Researcher: The target is the hydrogenase maturation factor HypA, from the Bacteroidota/Chlorobiota group: MHELSLAQNIIETVKQNVTAGELGKVREVIVEVGAFSGVVADSLKFSFEAINAGTELKNAVMKIIDIPFCLRCIDCGNETSTEIPMLLCSICGSSNTQILSGDELRVKELKIEEE

The starting binder is a nanobody: EVQLLESGGGLVQAGDSLRLSCAASGRTLSGRPMGWFRQAPGKEREFVAAINLGGGNTYYADSVKGRFTISRDNAKNTVYLQMNSLKPEDTAIYYCAASRNLLLTGLSDEDRYDYWGQGTQVTVSS

Folding the sequences together gives this model.
């Protein structure tokens, strides 16, 4: 399961960035997910919560920030944002394009309970 | 409550070095990102450097890369800014800042920092 493996990597990232005594205080894990990342956000969130059930991270909720797919066309210079993850310029049809955003999968922030 | 206290500022000559310290008191922030910002007279406050716990990752504004080094002593709950090869344009009030959350990206965004010190003046004469 691809999203399960990704969720495990995110959990490892959390563990590497949080002092062991504070893992139980992690409340939100903010993750940026690009439209062209190949990741199904709901499946990632479900996998994260399923792995964490009964662990020190049981109270941590994943929050998803969707990053739109954006291209710059090398041939016509236009920058376009679409919900369809095609590597073609929607203005001139060129395949000579550069991805500006939308392939992200990264942890942005961990919100910790205040004492 | 968390309190941040900067120290180590002063008047120096261009080319000199200074080391700023930021001691945190009250609640422990040893796992939280800390950073330095500065504000020159008549200018907006700008990012200088930040450090987080997890990867030992450090971040620097382009204007200070190679000259400034941020470091952390978790045992003393203290962050340091070593400033070498100081220039007159480095003249500013330097502020220490800390976040209550763990920031893995966007550490240059001052709006993500929750605790701020009162600042320490650094003046670099030519």
């Amino acid at each position: 399961m691809h999203e399960l493996s990704l969720a495990q990597n995110i959990i490892e990232t959390v563990k590497q960035n949080v002092t062991a005594g504070e893992l139980g205080k992690v409340r939100e894990v903010i993750v940026e997910v690009g439209a062209f990342s190949g990741v199904v956000a709901d499946s990632l969130k479900f996998s994260f919560e399923a792995i964490n059930a009964g662990t020190e991270l049981k109270n941590a909720v994943m929050k998803i920030i969707d990053i739109p797919f954006c291209l710059r066309c090398i041939d016509c210079g236009n920058e376009t944002s679409t919900e369809i993850p095609m590597l073609l310029c929607s203005i001139c049809g060129s395949s000579n394009t550069q991805i500006l955003s939308g392939d992200e999968l990264r942890v942005k922030e961990l919100k910790i309970e205040e004492e | 409550e968390v309190q941040l206290l900067e120290s180590g500022g002063g008047l120096v000559q261009a080319g000199d070095s200074l080391r700023l310290s930021c001691a945190a008191s009250g609640r422990t922030l040893s796992g939280r990102p800390m950073g330095w910002f500065r504000q020159a007279p008549g200018k907006e406050r700008e990012f200088v450097a930040a450090i987080n716990l997890g990867g030992g990752n450090t971040y620097y504004a382009d204007s200070v890369k190679g000259r400034f080094t941020i470091s952390r002593d978790n045992a003393k709950n203290t962050v340091y800014l070593q400033m070498n090869s100081l220039k007159p344009e480095d003249t500013a009030i330097y502020y220490c800042a800390a976040s209550r959350n763990l920031l893995l990206t966007g550490l240059s965004d001052e709006d993500r920092y929750d605790y701020w010190g009162q600042g320490t003046q650094v003046t670099v004469s030519s």

How does it sit?

Modeller: Every structure and binding effect here is a computational prediction, not a measurement. Numbering runs sequentially along each chain, without an antibody scheme.

The binder's CDR3 lies along a target strand. Its L102 makes a backbone hydrogen bond to target L110, and its L104 and T105 do so to target K108. Those leucines also pack against the strand and neighbouring residues. Binder R27, R32 and R112 form salt bridges with target E114, E22 and E109, respectively.

Researcher: With R27->N, N101->Y, L103->T and Y115->R in the binder, is the complex more or less stable?

Modeller: Less stable, by prediction. In the parent, meaning the best design so far, R27 pairs with target E114, while N101 and L103 touch target E109. Y115 has no steady contact. The variant has no reliable pose, and no single edit can be blamed.

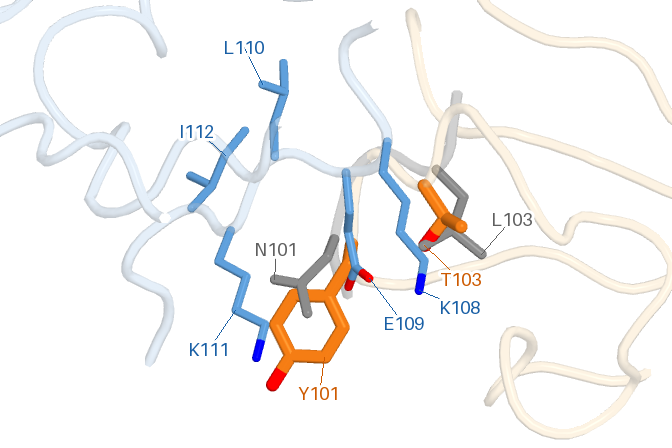
N101->Y and L103->T near target K108 to I112, with old side chains gray, new ones orange and target residues blue. Throughout, dashed lines are the polar contacts of just the one model drawn; some don't hold up in repeat predictions, and the text doesn't count them.

Researcher: Is the effect of R112->L on affinity positive, negative or null?

Modeller: Negative, as modelled. The arginine packs against target K108 and pairs with target E109. The variant's placement is uncertain, but leucine cannot form that salt bridge, which plausibly explains the loss.

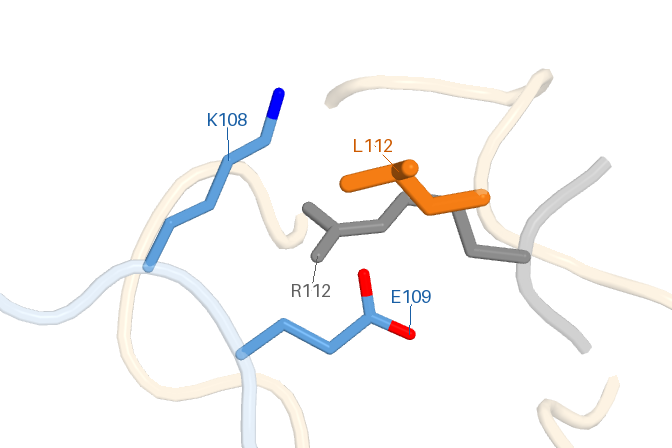
R112->L beside target K108 and E109.

Researcher: Is L103->I likely to hurt the interaction?

Modeller: Yes, it is predicted to. Leucine rests on target E109, and isoleucine yields no trustworthy pose. Both are hydrophobic, so shape may matter: isoleucine branches closer to the backbone.

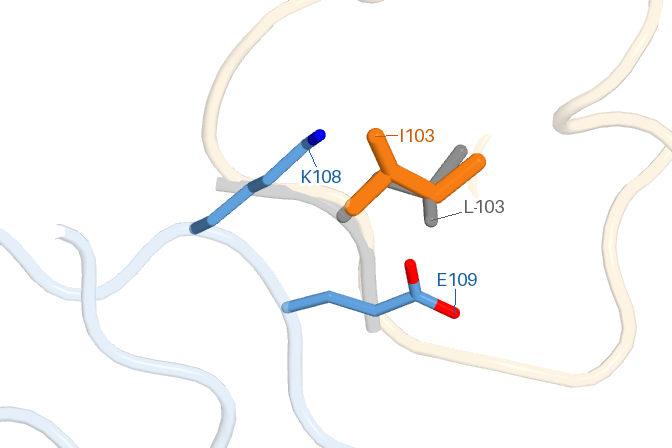
L103->I beside target K108 and E109.

Researcher: Would binding get stronger with R27->K, G31->I, R100->Y and Y115->F?

Modeller: No, it is expected to weaken. Lysine retains the charge that pairs with target E114, which R100 only grazes. G31 and Y115 lack steady contacts. With no settled pose, the contacts don't explain this.

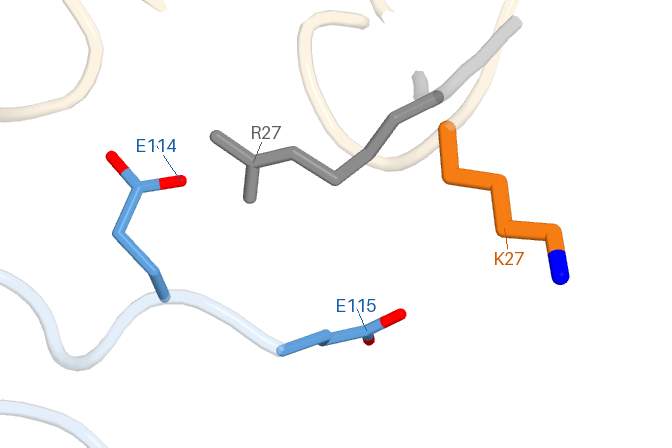
R27->K near target E114 and E115, with the variant laid onto the parent's pose.

Researcher: In which direction does N101->I push binding?

Modeller: Downward, in the prediction. Asparagine hydrogen-bonds to target E109 and the backbone of target I112. The new geometry is unclear, but a purely hydrophobic side chain may suit this polar spot poorly.

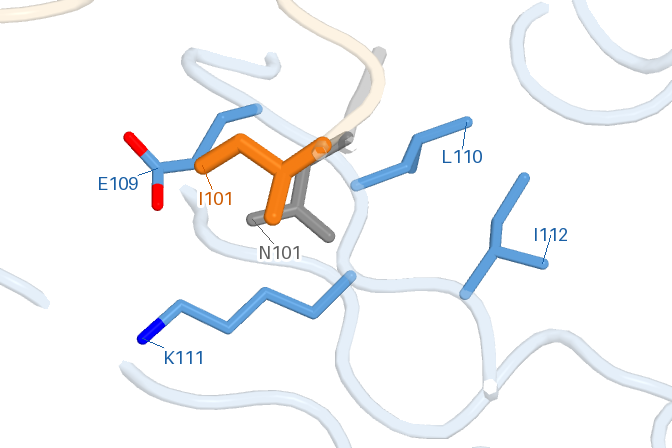
N101->I beside target E109 to I112.

Researcher: How does stability change with R27->D, R32->L, G55->P and L104->Y?

Modeller: The modelled complex is less stable. The salt bridges to target E114 and E22 lose their arginines, proline restricts CDR2, and a larger ring replaces the leucine against target N17, V107 and L110. Any could contribute, and no dependable pose emerges.

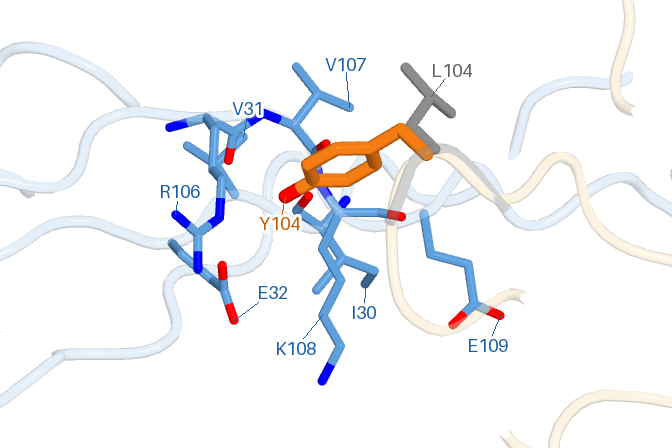
L104->Y near target I30 to E32 and R106 to E109, with the variant laid onto the parent's pose.

Researcher: What is the effect on affinity of R27->S, G54->P, R100->L and R112->N?

Modeller: The computed effect is negative, and the pose is unresolved. G54 and R100 hardly reach the target, but R27 and R112 supply salt bridges. Losing R112 already hurts alone, so it may contribute here.

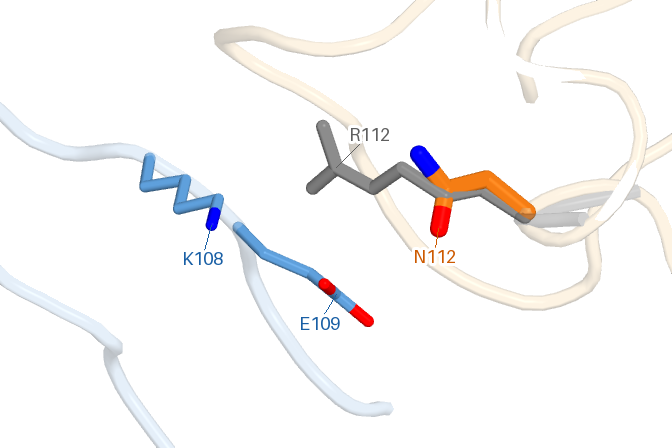
R112->N near target K108 and E109, with the variant laid onto the parent's pose.

Researcher: Do G54->R, G55->R, R100->S and T105->F hurt the interaction?

Modeller: Yes, the prediction is that they do. The glycines skim target N17, and T105 bonds through its backbone to target K108. Bulkier residues might crowd these places, though without a credible pose that is conjecture.

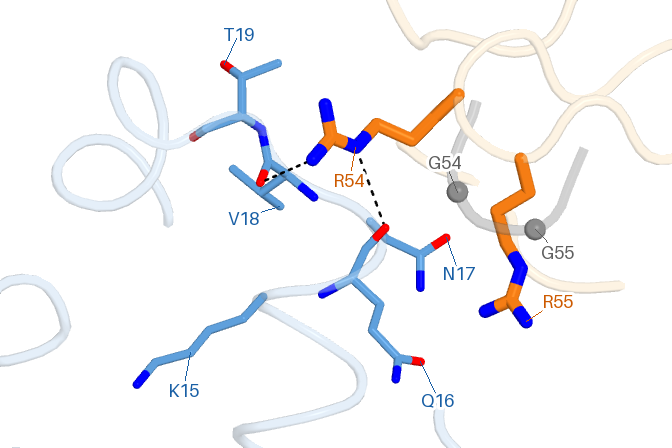
G54->R and G55->R near target K15 to T19.

Researcher: Would R32->D, L53->F, N101->T and L104->I strengthen binding?

Modeller: No, predicted binding weakens. Aspartate puts a negative charge where arginine pairs with target E22, and both CDR3 edits add branching next to the backbone along the target strand. The variant cannot be placed confidently, so the cause stays open.

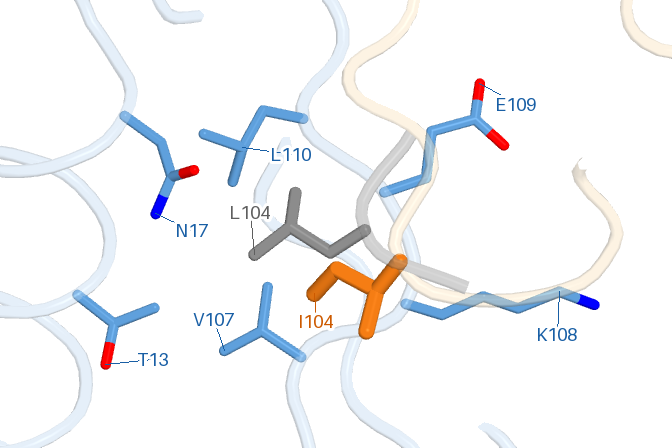
L104->I near target T13, N17 and V107 to L110, with the variant laid onto the parent's pose.

Researcher: Which way do R27->N, G54->S, R100->N and N101->Y push binding?

Modeller: Downward, as computed, with no firm pose. The arginines near target E114 go, as does the asparagine bonding to target E109. The earlier variant with R27->N and N101->Y also falls behind, but neither separates the two edits.

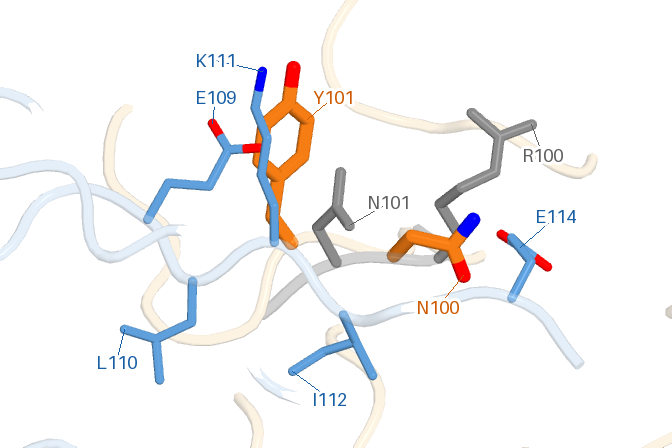
N101->Y and R100->N near target E109 to I112 and E114, with the variant laid onto the parent's pose.

Researcher: Does L103->Y make the complex more or less stable?

Modeller: Less stable, according to the prediction. Leucine's packing on target E109 gives way to an uncertain arrangement. Since isoleucine also does worse, this position seems to prefer leucine's particular shape.

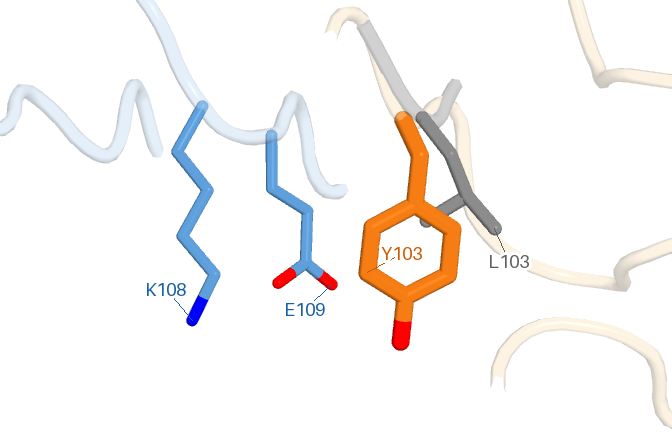
L103->Y beside target K108 and E109.

Researcher: Is the effect of N101->S positive, negative or null?

Modeller: About null for predicted affinity, so the parent stays. Serine keeps the hydrogen bond to target E109 but loses contact with target K111 and I112. Binder R32 and L102 also lose some packing. Compared with isoleucine, this suggests that polarity matters more here than keeping every contact.

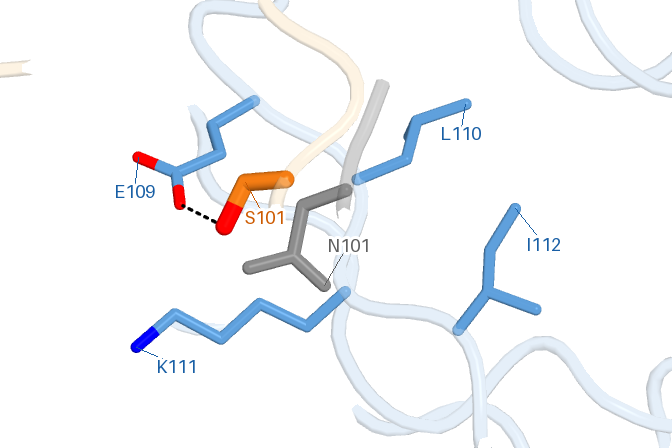
N101->S beside target E109 to I112.

Researcher: Is G54->N likely to hurt?

Modeller: No, it is predicted to help, and this variant becomes the parent. Glycine brushes target Q16 and N17, whereas asparagine brushes target T19. Such faint contacts don't explain the gain.

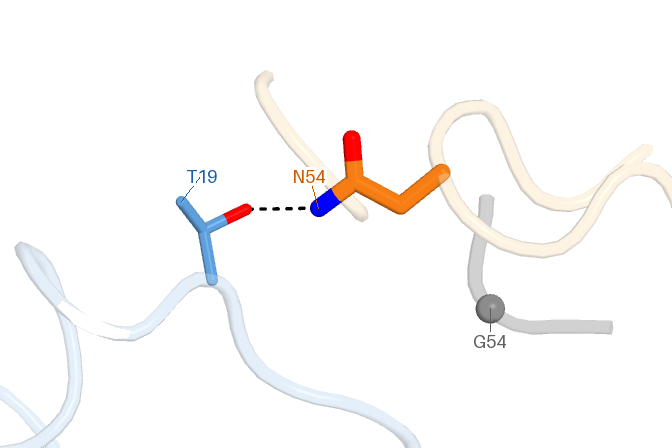
G54->N near target T19, with the old binder laid onto the new pose.

Researcher: Would binding get stronger with R32->P, N54->G, L102->E and L104->T?

Modeller: No, it is expected to be far weaker, with no convincing pose. L102->E puts a charge against hydrophobic target V18, L110 and I112. L104->T shortens the side chain covering target V107 and L110, and R32->P removes the partner of target E22. Spoiled hydrophobic packing is a plausible cause, but it isn't isolated.

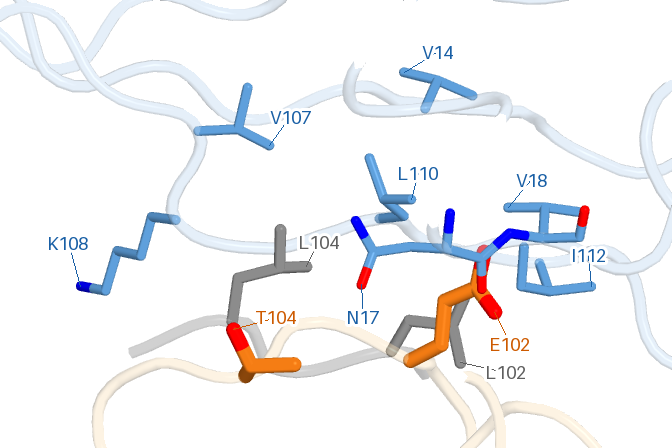
L102->E and L104->T near target V14, N17, V18, V107, K108, L110 and I112, with the variant laid onto the parent's pose.

Researcher: In which direction does L102->F push binding?

Modeller: Upward, by prediction, and the edit is carried forward. Phenylalanine keeps the backbone bond and the packing on target V18, L110 and I112, and it also reaches target T19. The ring probably fills this hydrophobic patch better. Elsewhere, binder R112 gains a hydrogen bond to the backbone of target K108, while binder R32 leaves target I112.

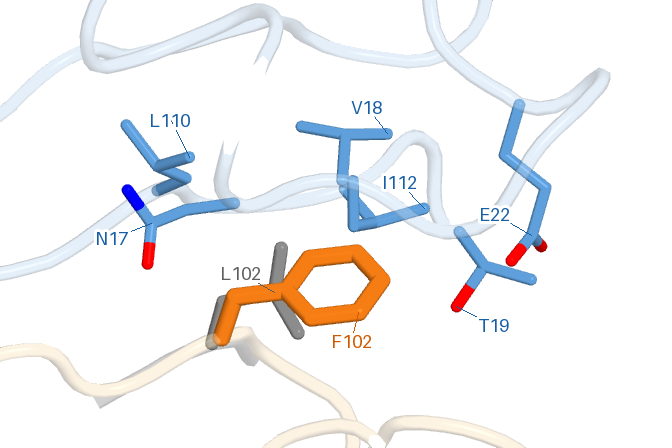
L102->F beside target N17 to T19, E22, L110 and I112.

Researcher: With N54->G, G55->N, N101->H and L107->Y, is the complex more or less stable?

Modeller: More stable, as modelled, making this the new parent. Histidine gives up the hydrogen bond to target E109 but still packs on target E109 and K111. It keeps the bond to the backbone of target I112 and now packs on that residue too. The other edited positions have no steady contacts before or after. Binder R27 gains packing on target E115, and binder L53 leaves target N17. A polar ring may suit position 101, but the credit belongs to the group.

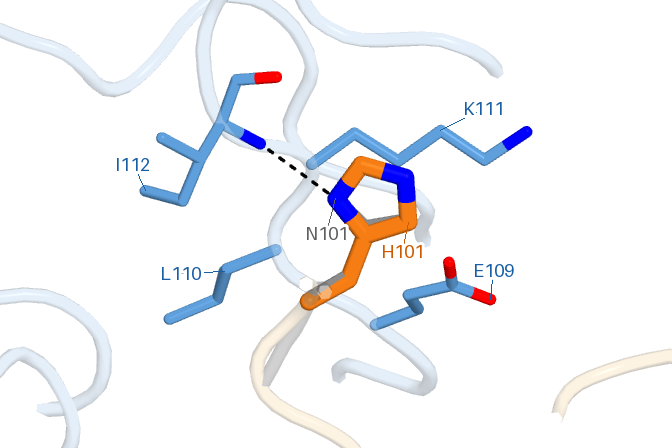
N101->H beside target E109 to I112.

Researcher: What effect does T105->V have on affinity?

Modeller: Roughly none is predicted, so the parent stays. Valine keeps the backbone bond to target K108 and adds packing there, while binder R112 loses its packing and hydrogen bond with that lysine. These changes may cancel.

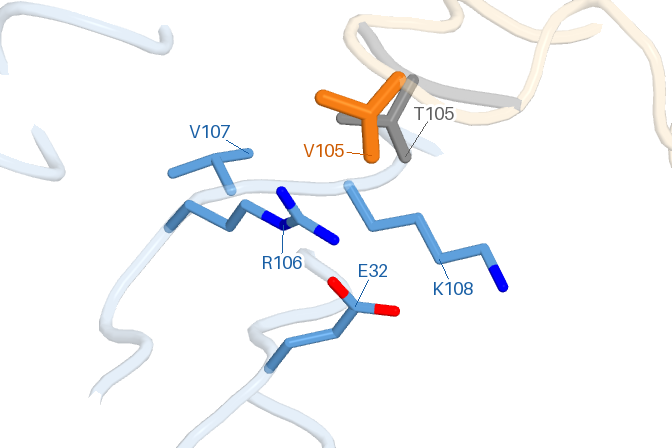
T105->V near target E32 and R106 to K108.

Researcher: Which design is best overall?

Modeller: The one carrying G55->N, N101->H, L102->F and L107->Y, with position 54 back to glycine: EVQLLESGGGLVQAGDSLRLSCAASGRTLSGRPMGWFRQAPGKEREFVAAINLGNGNTYYADSVKGRFTISRDNAKNTVYLQMNSLKPEDTAIYYCAASRHFLLTGYSDEDRYDYWGQGTQVTVSS

Its predicted binding is far better than the start's, though confidence in the interface is only moderate.

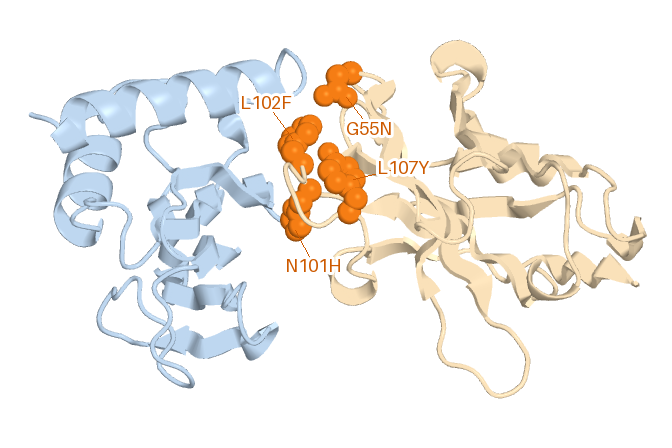
The final complex, with the target pale blue, the binder pale orange and side chains that differ from the start as orange spheres.

Researcher: What does this target want from a binder?

Modeller: The predictions favor a CDR3 whose backbone pairs with target K108 and L110. Binder position 102 wants a large hydrophobic side chain, with phenylalanine ahead of leucine. Leucine does best among the residues tried at 103. It also remains at 104, where replacements appear only alongside other edits. Position 101 accepts the polar asparagine, serine or histidine, and 105 takes threonine or valine.

Around that core, the models favor arginines facing glutamates: binder R112 with target E109 and, with less direct evidence, binder R32 with target E22 and binder R27 with target E115. They argue against isoleucine at 101, isoleucine or tyrosine at 103, removing the charge at 112 and, more tentatively, burying a charge at 102.